The target is a DUF4911 domain-containing protein from Synergistales: MGKMLQRDDLMMLPKKGFCKLLLSVPEPEIFYLSAIIDGYDNLGYIRKEDAPQDHVWVYFPLDMVSDVYEVLTLLKSEIDDLETVGELILMEE

The starting binder is a 119-residue nanobody: QWQLVESGGGLVQAGGSLRLSCTASGFTFSLHLMGWYRQTAGNEREWVAFIFNSGSTLFADSVKGRFTISRDNAKNTVYLQMNSLKPEDTAVYYCAAWGFDLREPSVYWGQGTPVTVSS

This is the structural model for those sequences.
């Protein structure tokens, strides 16, 4: 059984790597999601790009994953169908 | 119940090579960021390498060019190939699996496999 990521575990992530993660989110909620993410200093950003209907990409440095996760968890109380899809994808740049 | 089991550690002379293995069970291996850490007595665990499900990799500067990492999702196994070993690489090596899922976020650790590099 896995456990919730703790602050000490998150401190063990390297200060290397820039990532993206696919999110499942209803189309009408995408603007709100993007506005919230943009509202946090240096957290990350949302891009639609080639994501399927009711999906978007969130981009962030690997060592910001805990902050991104915390914000997404809070938003899940407002956006019922908000989910992560798949694994983190390491970006070349 | 989940499990990560490391193997392949041992005693090796400087300049030699070792291959560590880590086999996972009890969770969905292909959705996890797999990696290796190492630890010497009295110090914090140090990140060594990550491998993403895509095959993309990251390495600590201290091991880049000497270590390689690979994964076999069919066998739920990640490998760390350590070449050109130095006494400074002496540590207990831990396998780690990081899952970033809102419904079931996770981090899993192995029990560790000791590596000693003698001069």
């Amino acid at each position: 059984m896995g456990k919730m990521l703790q602050r000490d575990d998150l401190m063990m992530l390297p200060k290397k790597g820039f990532c993206k993660l696919l999110l499942s989110v209803p189309e009408p909620e995408i603007f709100y999601l993007s506005a919230i993410i943009d509202g946090y200093d240096n957290l990350g950003y949302i891009r639609k790009e080639d994501a399927p209907q009711d999906h978007v990409w969130v981009y962030f440095p690997l060592d910001m994953v805990s902050d991104v996760y915390e914000v997404l968890t809070l938003l899940k109380s407002e956006i019922d169908d908000l989910e992560t899809v798949g694994e983190l994808i390491l970006m070349e740049e | 119940q989940w499990q990560l089991v490391e193997s392949g550690g041992g005693l090796v002379q400087a300049g030699g090579s070792l291959r560590l293995s880590c086999t996972a069970s009890g969770f969905t291996f292909s959705l996890h960021l797999m990696g290796w850490y190492r630890q010497t007595a009295g110090n914090e665990r140090e990140w060594v390498a990550f491998i993403f499900n895509s095959g993309s990799t990251l390495f600590a500067d201290s091991v880049k060019g000497r270590f390689t990492i690979s994964r076999d999702n069919a066998k739920n196994t990640v490998y760390l190939q350590m070449n050109s070993l130095k006494p400074e690489d002496t540590a207990v090596y831990y396998c780690a699996a990081w899952g970033f899922d809102l419904r079931e976020p996770s981090v899993y650790w192995g029990q560790g496999t000791p590596v000693t590099v003698s001069s």

The site is a largely hydrophobic stretch of helices and loops. The nanobody's framework covers target M12, P14 and K16, CDR2 reaches target L62, E87, L88 and L90, and CDR3 spans target L5 to Y69 and beyond. Numbering is sequential along each chain, with no antibody scheme.

All structures and outcomes here are computed predictions, without experimental backing. Each variant is built on the running best and compared with it, beginning with the starting binder.

## F52R in CDR2

Carrying F52R, the modeled complex appears far less stable than the running best. Binder F52 rests against target L88 and L90, while the arginine variant has no reliable placement. A charged side chain probably suits these leucines poorly.

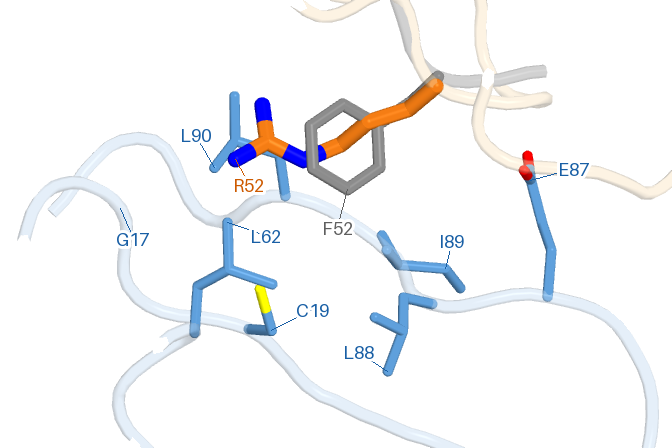
F52R laid onto the earlier pose, with the old side chain gray, the new one orange, and target residues including L62, L88 and L90 blue. The close-ups each come from a single predicted structure, whose polar contacts are dashed; the description keeps to bonds found in a majority of the models.

## T57S in CDR2

The modeled complex suggests that T57S leaves binding about the same. Threonine and serine both only graze target L90, so the missing methyl group seems to matter little. T57 stays.

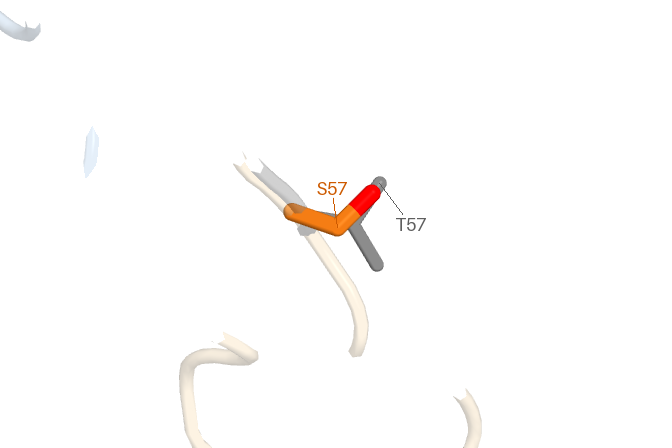
T57S, with no target residue close enough to draw.

## S56V in CDR2

With S56V, the binder is predicted to hold the target more loosely. Valine meets target L90 as serine does, but binder L58 loses its contact with L90, and binder R103 loses its salt bridge to target E83. The branched side chain may nudge the interface out of alignment.

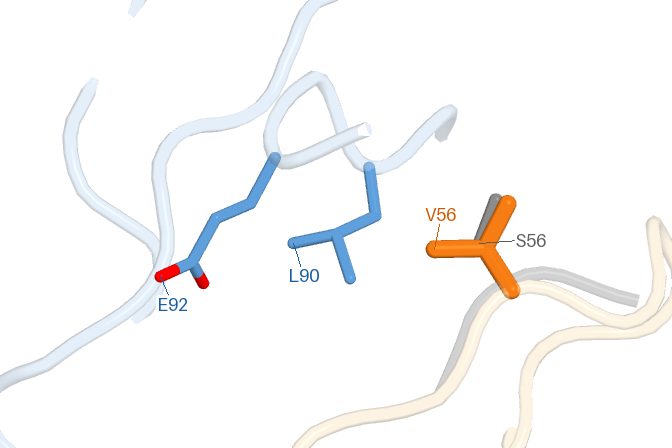
S56V beside target L90 and E92.

## F52Q in CDR2

The complex bearing F52Q is expected to be about as tight as the running best. Glutamine hydrogen-bonds to the backbone of target L88 and L90 and lies against I89 and L90. Those bonds may offset the loss of the ring, of the R103 salt bridge, and of packing by binder N53 and S56. F52 stays.

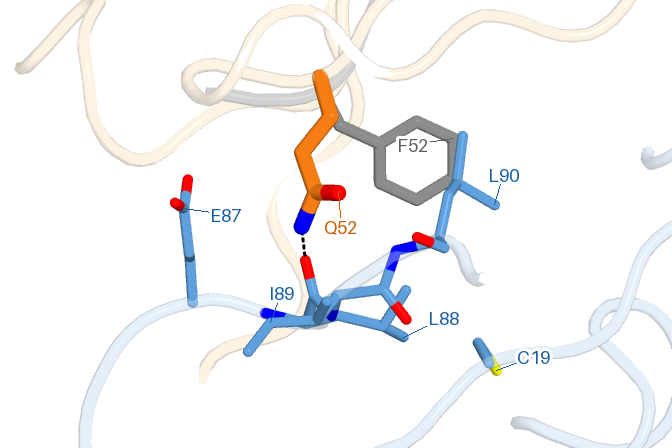
F52Q with target L88, I89 and L90.

## F52L in CDR2

F52L is predicted to reduce affinity sharply. The ring's contacts with target L88 and L90 give way to a complex that cannot be modeled confidently. Leucine is also nonpolar, so hydrophobicity alone seems insufficient here.

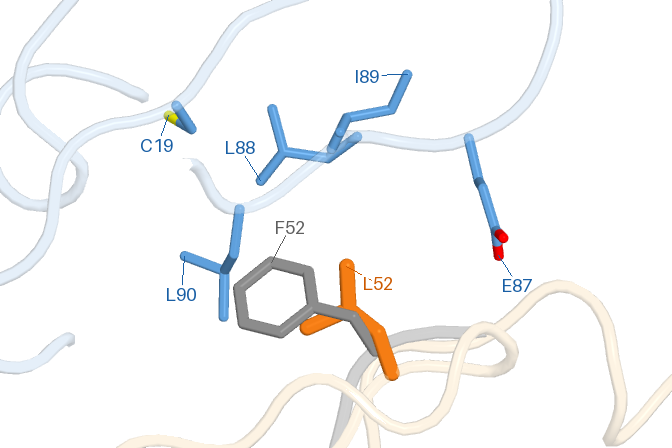
F52L near target C19, L88 and L90.

## L58V in CDR2

With L58V, the computed complex looks much less stable. Binder L58 leans on target L90, whereas the valine variant finds no convincing binding position. Valine is shorter and branches nearer the backbone, so it may fail to reach.

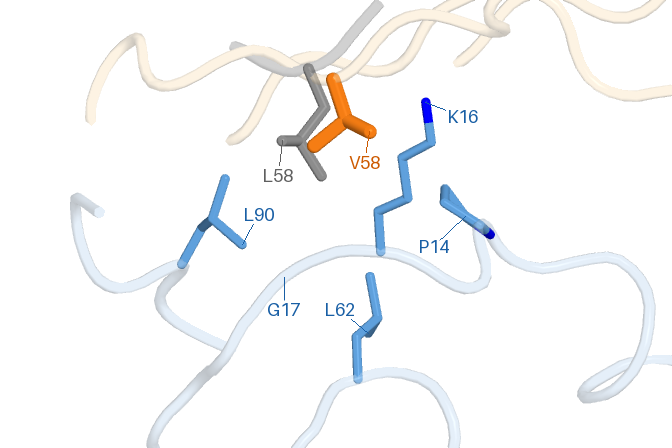
L58V with target K16, G17 and L90.

## L33W in CDR1

Modeling suggests that L33W greatly loosens binding. Binder L33 has no consistent contact with the target, yet tryptophan leaves the whole arrangement uncertain. Its bulk could disturb neighboring binder residues, though no contact shows this.

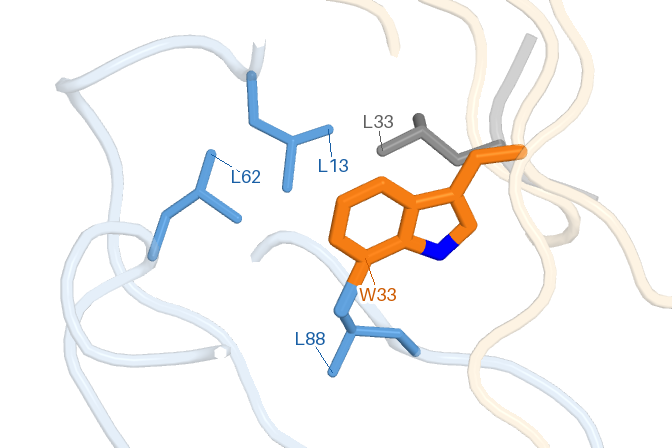
L33W near target L13, L62 and L88.

## F52M in CDR2

The F52M variant is predicted to bind more loosely. Methionine keeps the contacts with target L88 and L90 and adds I89, so lost partners don't explain the result. A flexible chain may pay more than a rigid ring to settle into place.

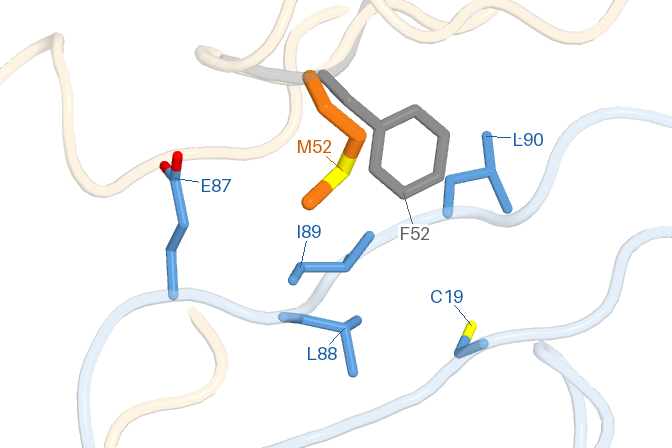
F52M alongside target L88, I89 and L90.

## L31Y in CDR1

The complex with L31Y is expected to differ little from the running best. Binder L31 makes no lasting target contact, and tyrosine only brushes target E87. The ring apparently adds little at this edge, and L31 stays.

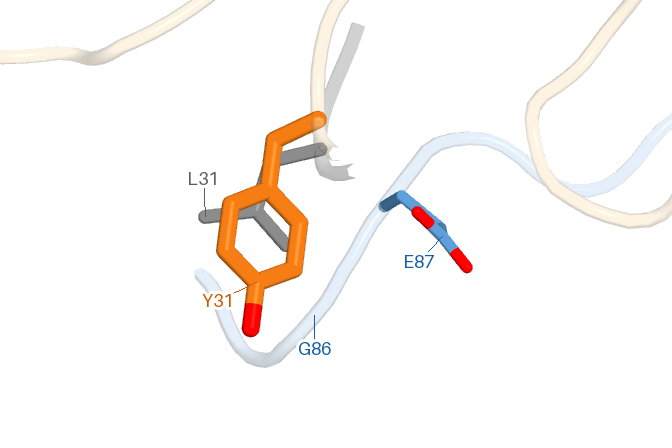
L31Y near target G86 and E87.

## S106P in CDR3

S106P brings a large drop in predicted affinity. Serine only skims target K3 and L5, but the proline variant cannot be placed with confidence. Proline restricts the backbone and removes its amide hydrogen, which may distort this part of CDR3.

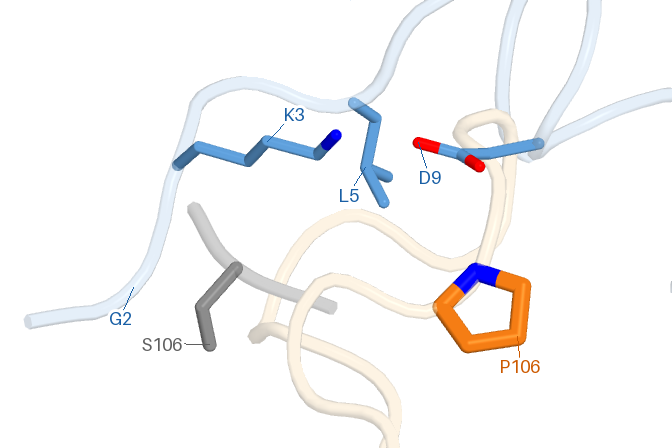
S106P laid onto the earlier pose, with target G2, K3, L5 and D9.

## G99R in CDR3

Carrying G99R, the modeled complex appears more stable, and this variant becomes the running best. Glycine grazes target L5, while arginine has no steady target partner. The gain in contacts comes further along the loop, where the backbone of binder L102 hydrogen-bonds to target T73. Replacing a flexible glycine may help set the shape of CDR3.

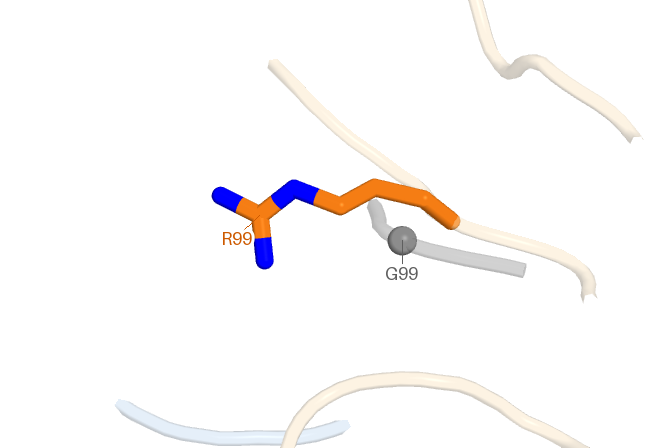
G99R, with no target residue near enough to show.

## N53T in CDR2

The modeled complex suggests that N53T tightens binding, making G99R/N53T the running best. Both side chains sit against target E87, but binder R99 now forms a salt bridge with that glutamate. The compact threonine may give the arginine room to approach.

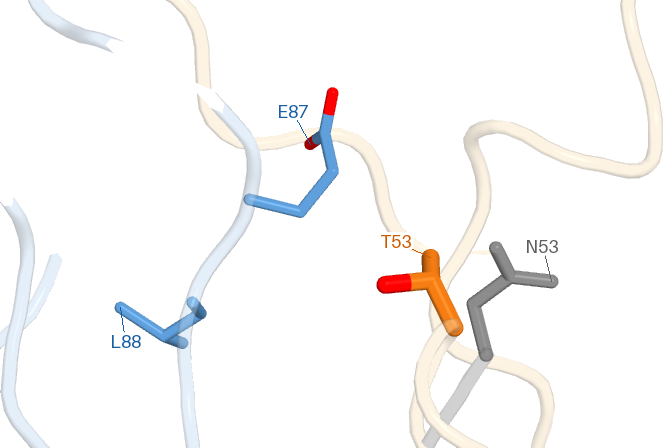
N53T beside target E87 and L88.

## F52H in CDR2

With F52H, the binder is predicted to bind far more loosely. In the running best, F52 nestles among target C19, L62, L88 and L90. Histidine gives up C19 and L62, lies against I89 and L90, and hydrogen-bonds to the backbone of L88 and L90. Binder T53, S56 and L102 also lose contacts, although binder L58 gains target E93.

Glutamine makes similar bonds without a penalty, but on the starting design. Phenylalanine's broader packing in the current design may make it costlier to replace.

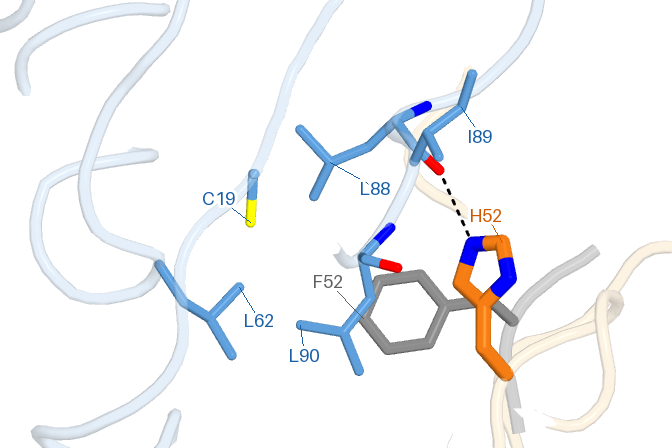
F52H among target C19, L62, L88, I89 and L90.

## T53K in CDR2

The complex bearing T53K is expected to be much looser. Lysine still touches target E87, but binder R99 loses its salt bridge there, perhaps because the positive charges compete. Elsewhere, binder Y108 loses a hydrogen bond to target G2, while binder P105 gains a backbone bond to target L5.

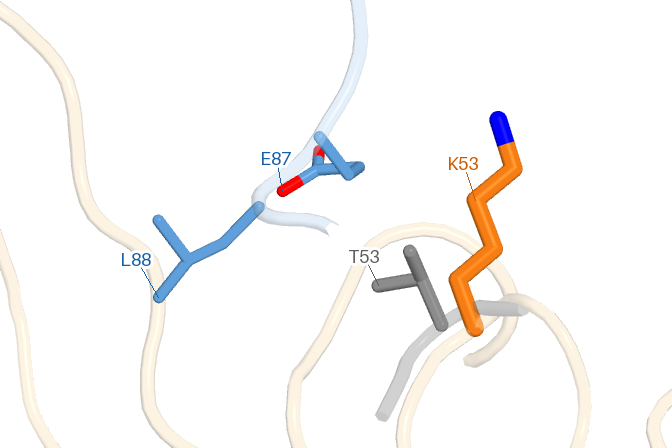
T53K beside target E87 and L88.

## L58E in CDR2

L58E is predicted to cut affinity steeply. In the running best, leucine touches target K16, G17 and L90, and with glutamate no dependable complex emerges. Taken with L58V, this suggests a need for both reach and nonpolar character, despite the nearby target lysine.

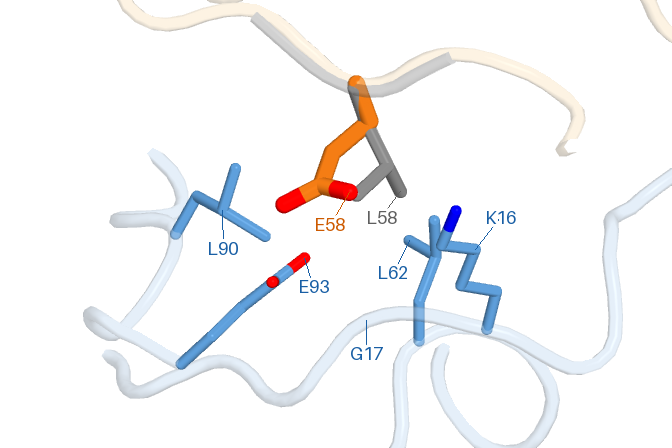
L58E laid onto the earlier pose, with target K16, G17, L90 and E93.

## D101G in CDR3

With D101G, the computed complex appears far less stable. Aspartate makes only glancing contact with target Y69, which hardly explains why the glycine variant's placement is so uncertain. Extra flexibility may unsettle the loop beside binder F100.

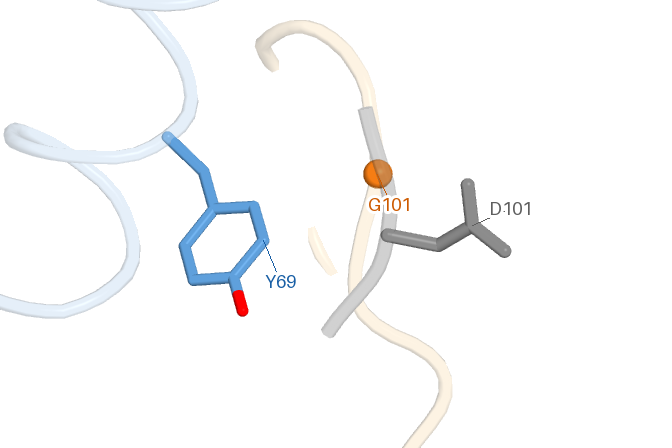
D101G laid onto the earlier pose, with target Y69.

## L102P in CDR3

Modeling suggests that L102P tightens binding, and the edit joins the running best. Leucine contacts target Y69, L72, K76, E83 and T84, with a backbone hydrogen bond to T73. Proline keeps only Y69. That smaller footprint doesn't explain the gain, but proline may hold CDR3 in a favorable shape.

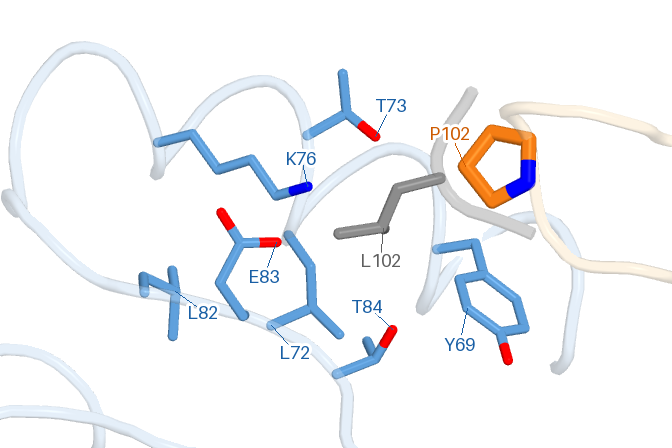
L102P with target Y69, L72, T73, K76, E83 and T84.

## What this target wants

The best design overall carries N53T/G99R/L102P. Its interface is confidently modeled, and its predicted binding is far better than the starting binder's.

Its sequence is: QWQLVESGGGLVQAGGSLRLSCTASGFTFSLHLMGWYRQTAGNEREWVAFIFTSGSTLFADSVKGRFTISRDNAKNTVYLQMNSLKPEDTAVYYCAAWRFDPREPSVYWGQGTPVTVSS

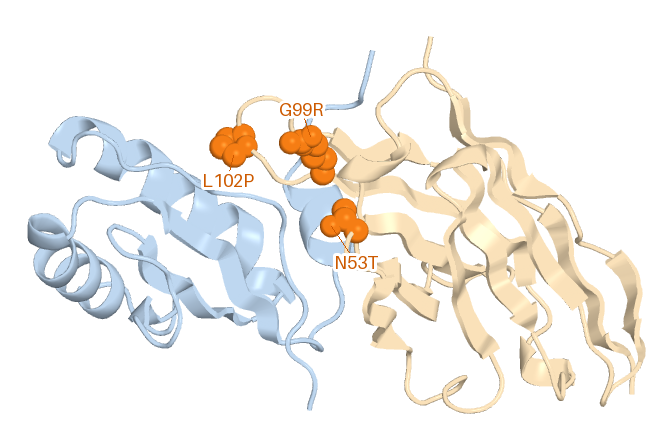
The whole final complex, with the target pale blue, the binder pale orange and the N53T/G99R/L102P side chains as orange spheres.

The predictions favor a broad aromatic and hydrophobic face. Binder Y37 and W109 cover target M12, binder W47 and F50 meet target P14, and binder W98 and F100 lie against target L5 and L13. Binder D61 adds a salt bridge to target K16. No variant tests these positions, so their roles rest on modeled contacts alone.

In CDR2, the predictions favor phenylalanine at 52 against target C19, L62, L88 and L90. Only glutamine matches it, and only the starting design tests that swap. They also favor leucine at 58 and a small serine at 56, both beside target L90. Around target E87, the preferred pairing is neutral threonine at binder 53 with arginine at 99.

In CDR3, backbone shape seems to matter, with proline favored at 102 and aspartate worth keeping at 101. The predictions argue against proline at 106, glycine at 99 or 101, tryptophan at 33, and the charges tried at 52, 53 and 58.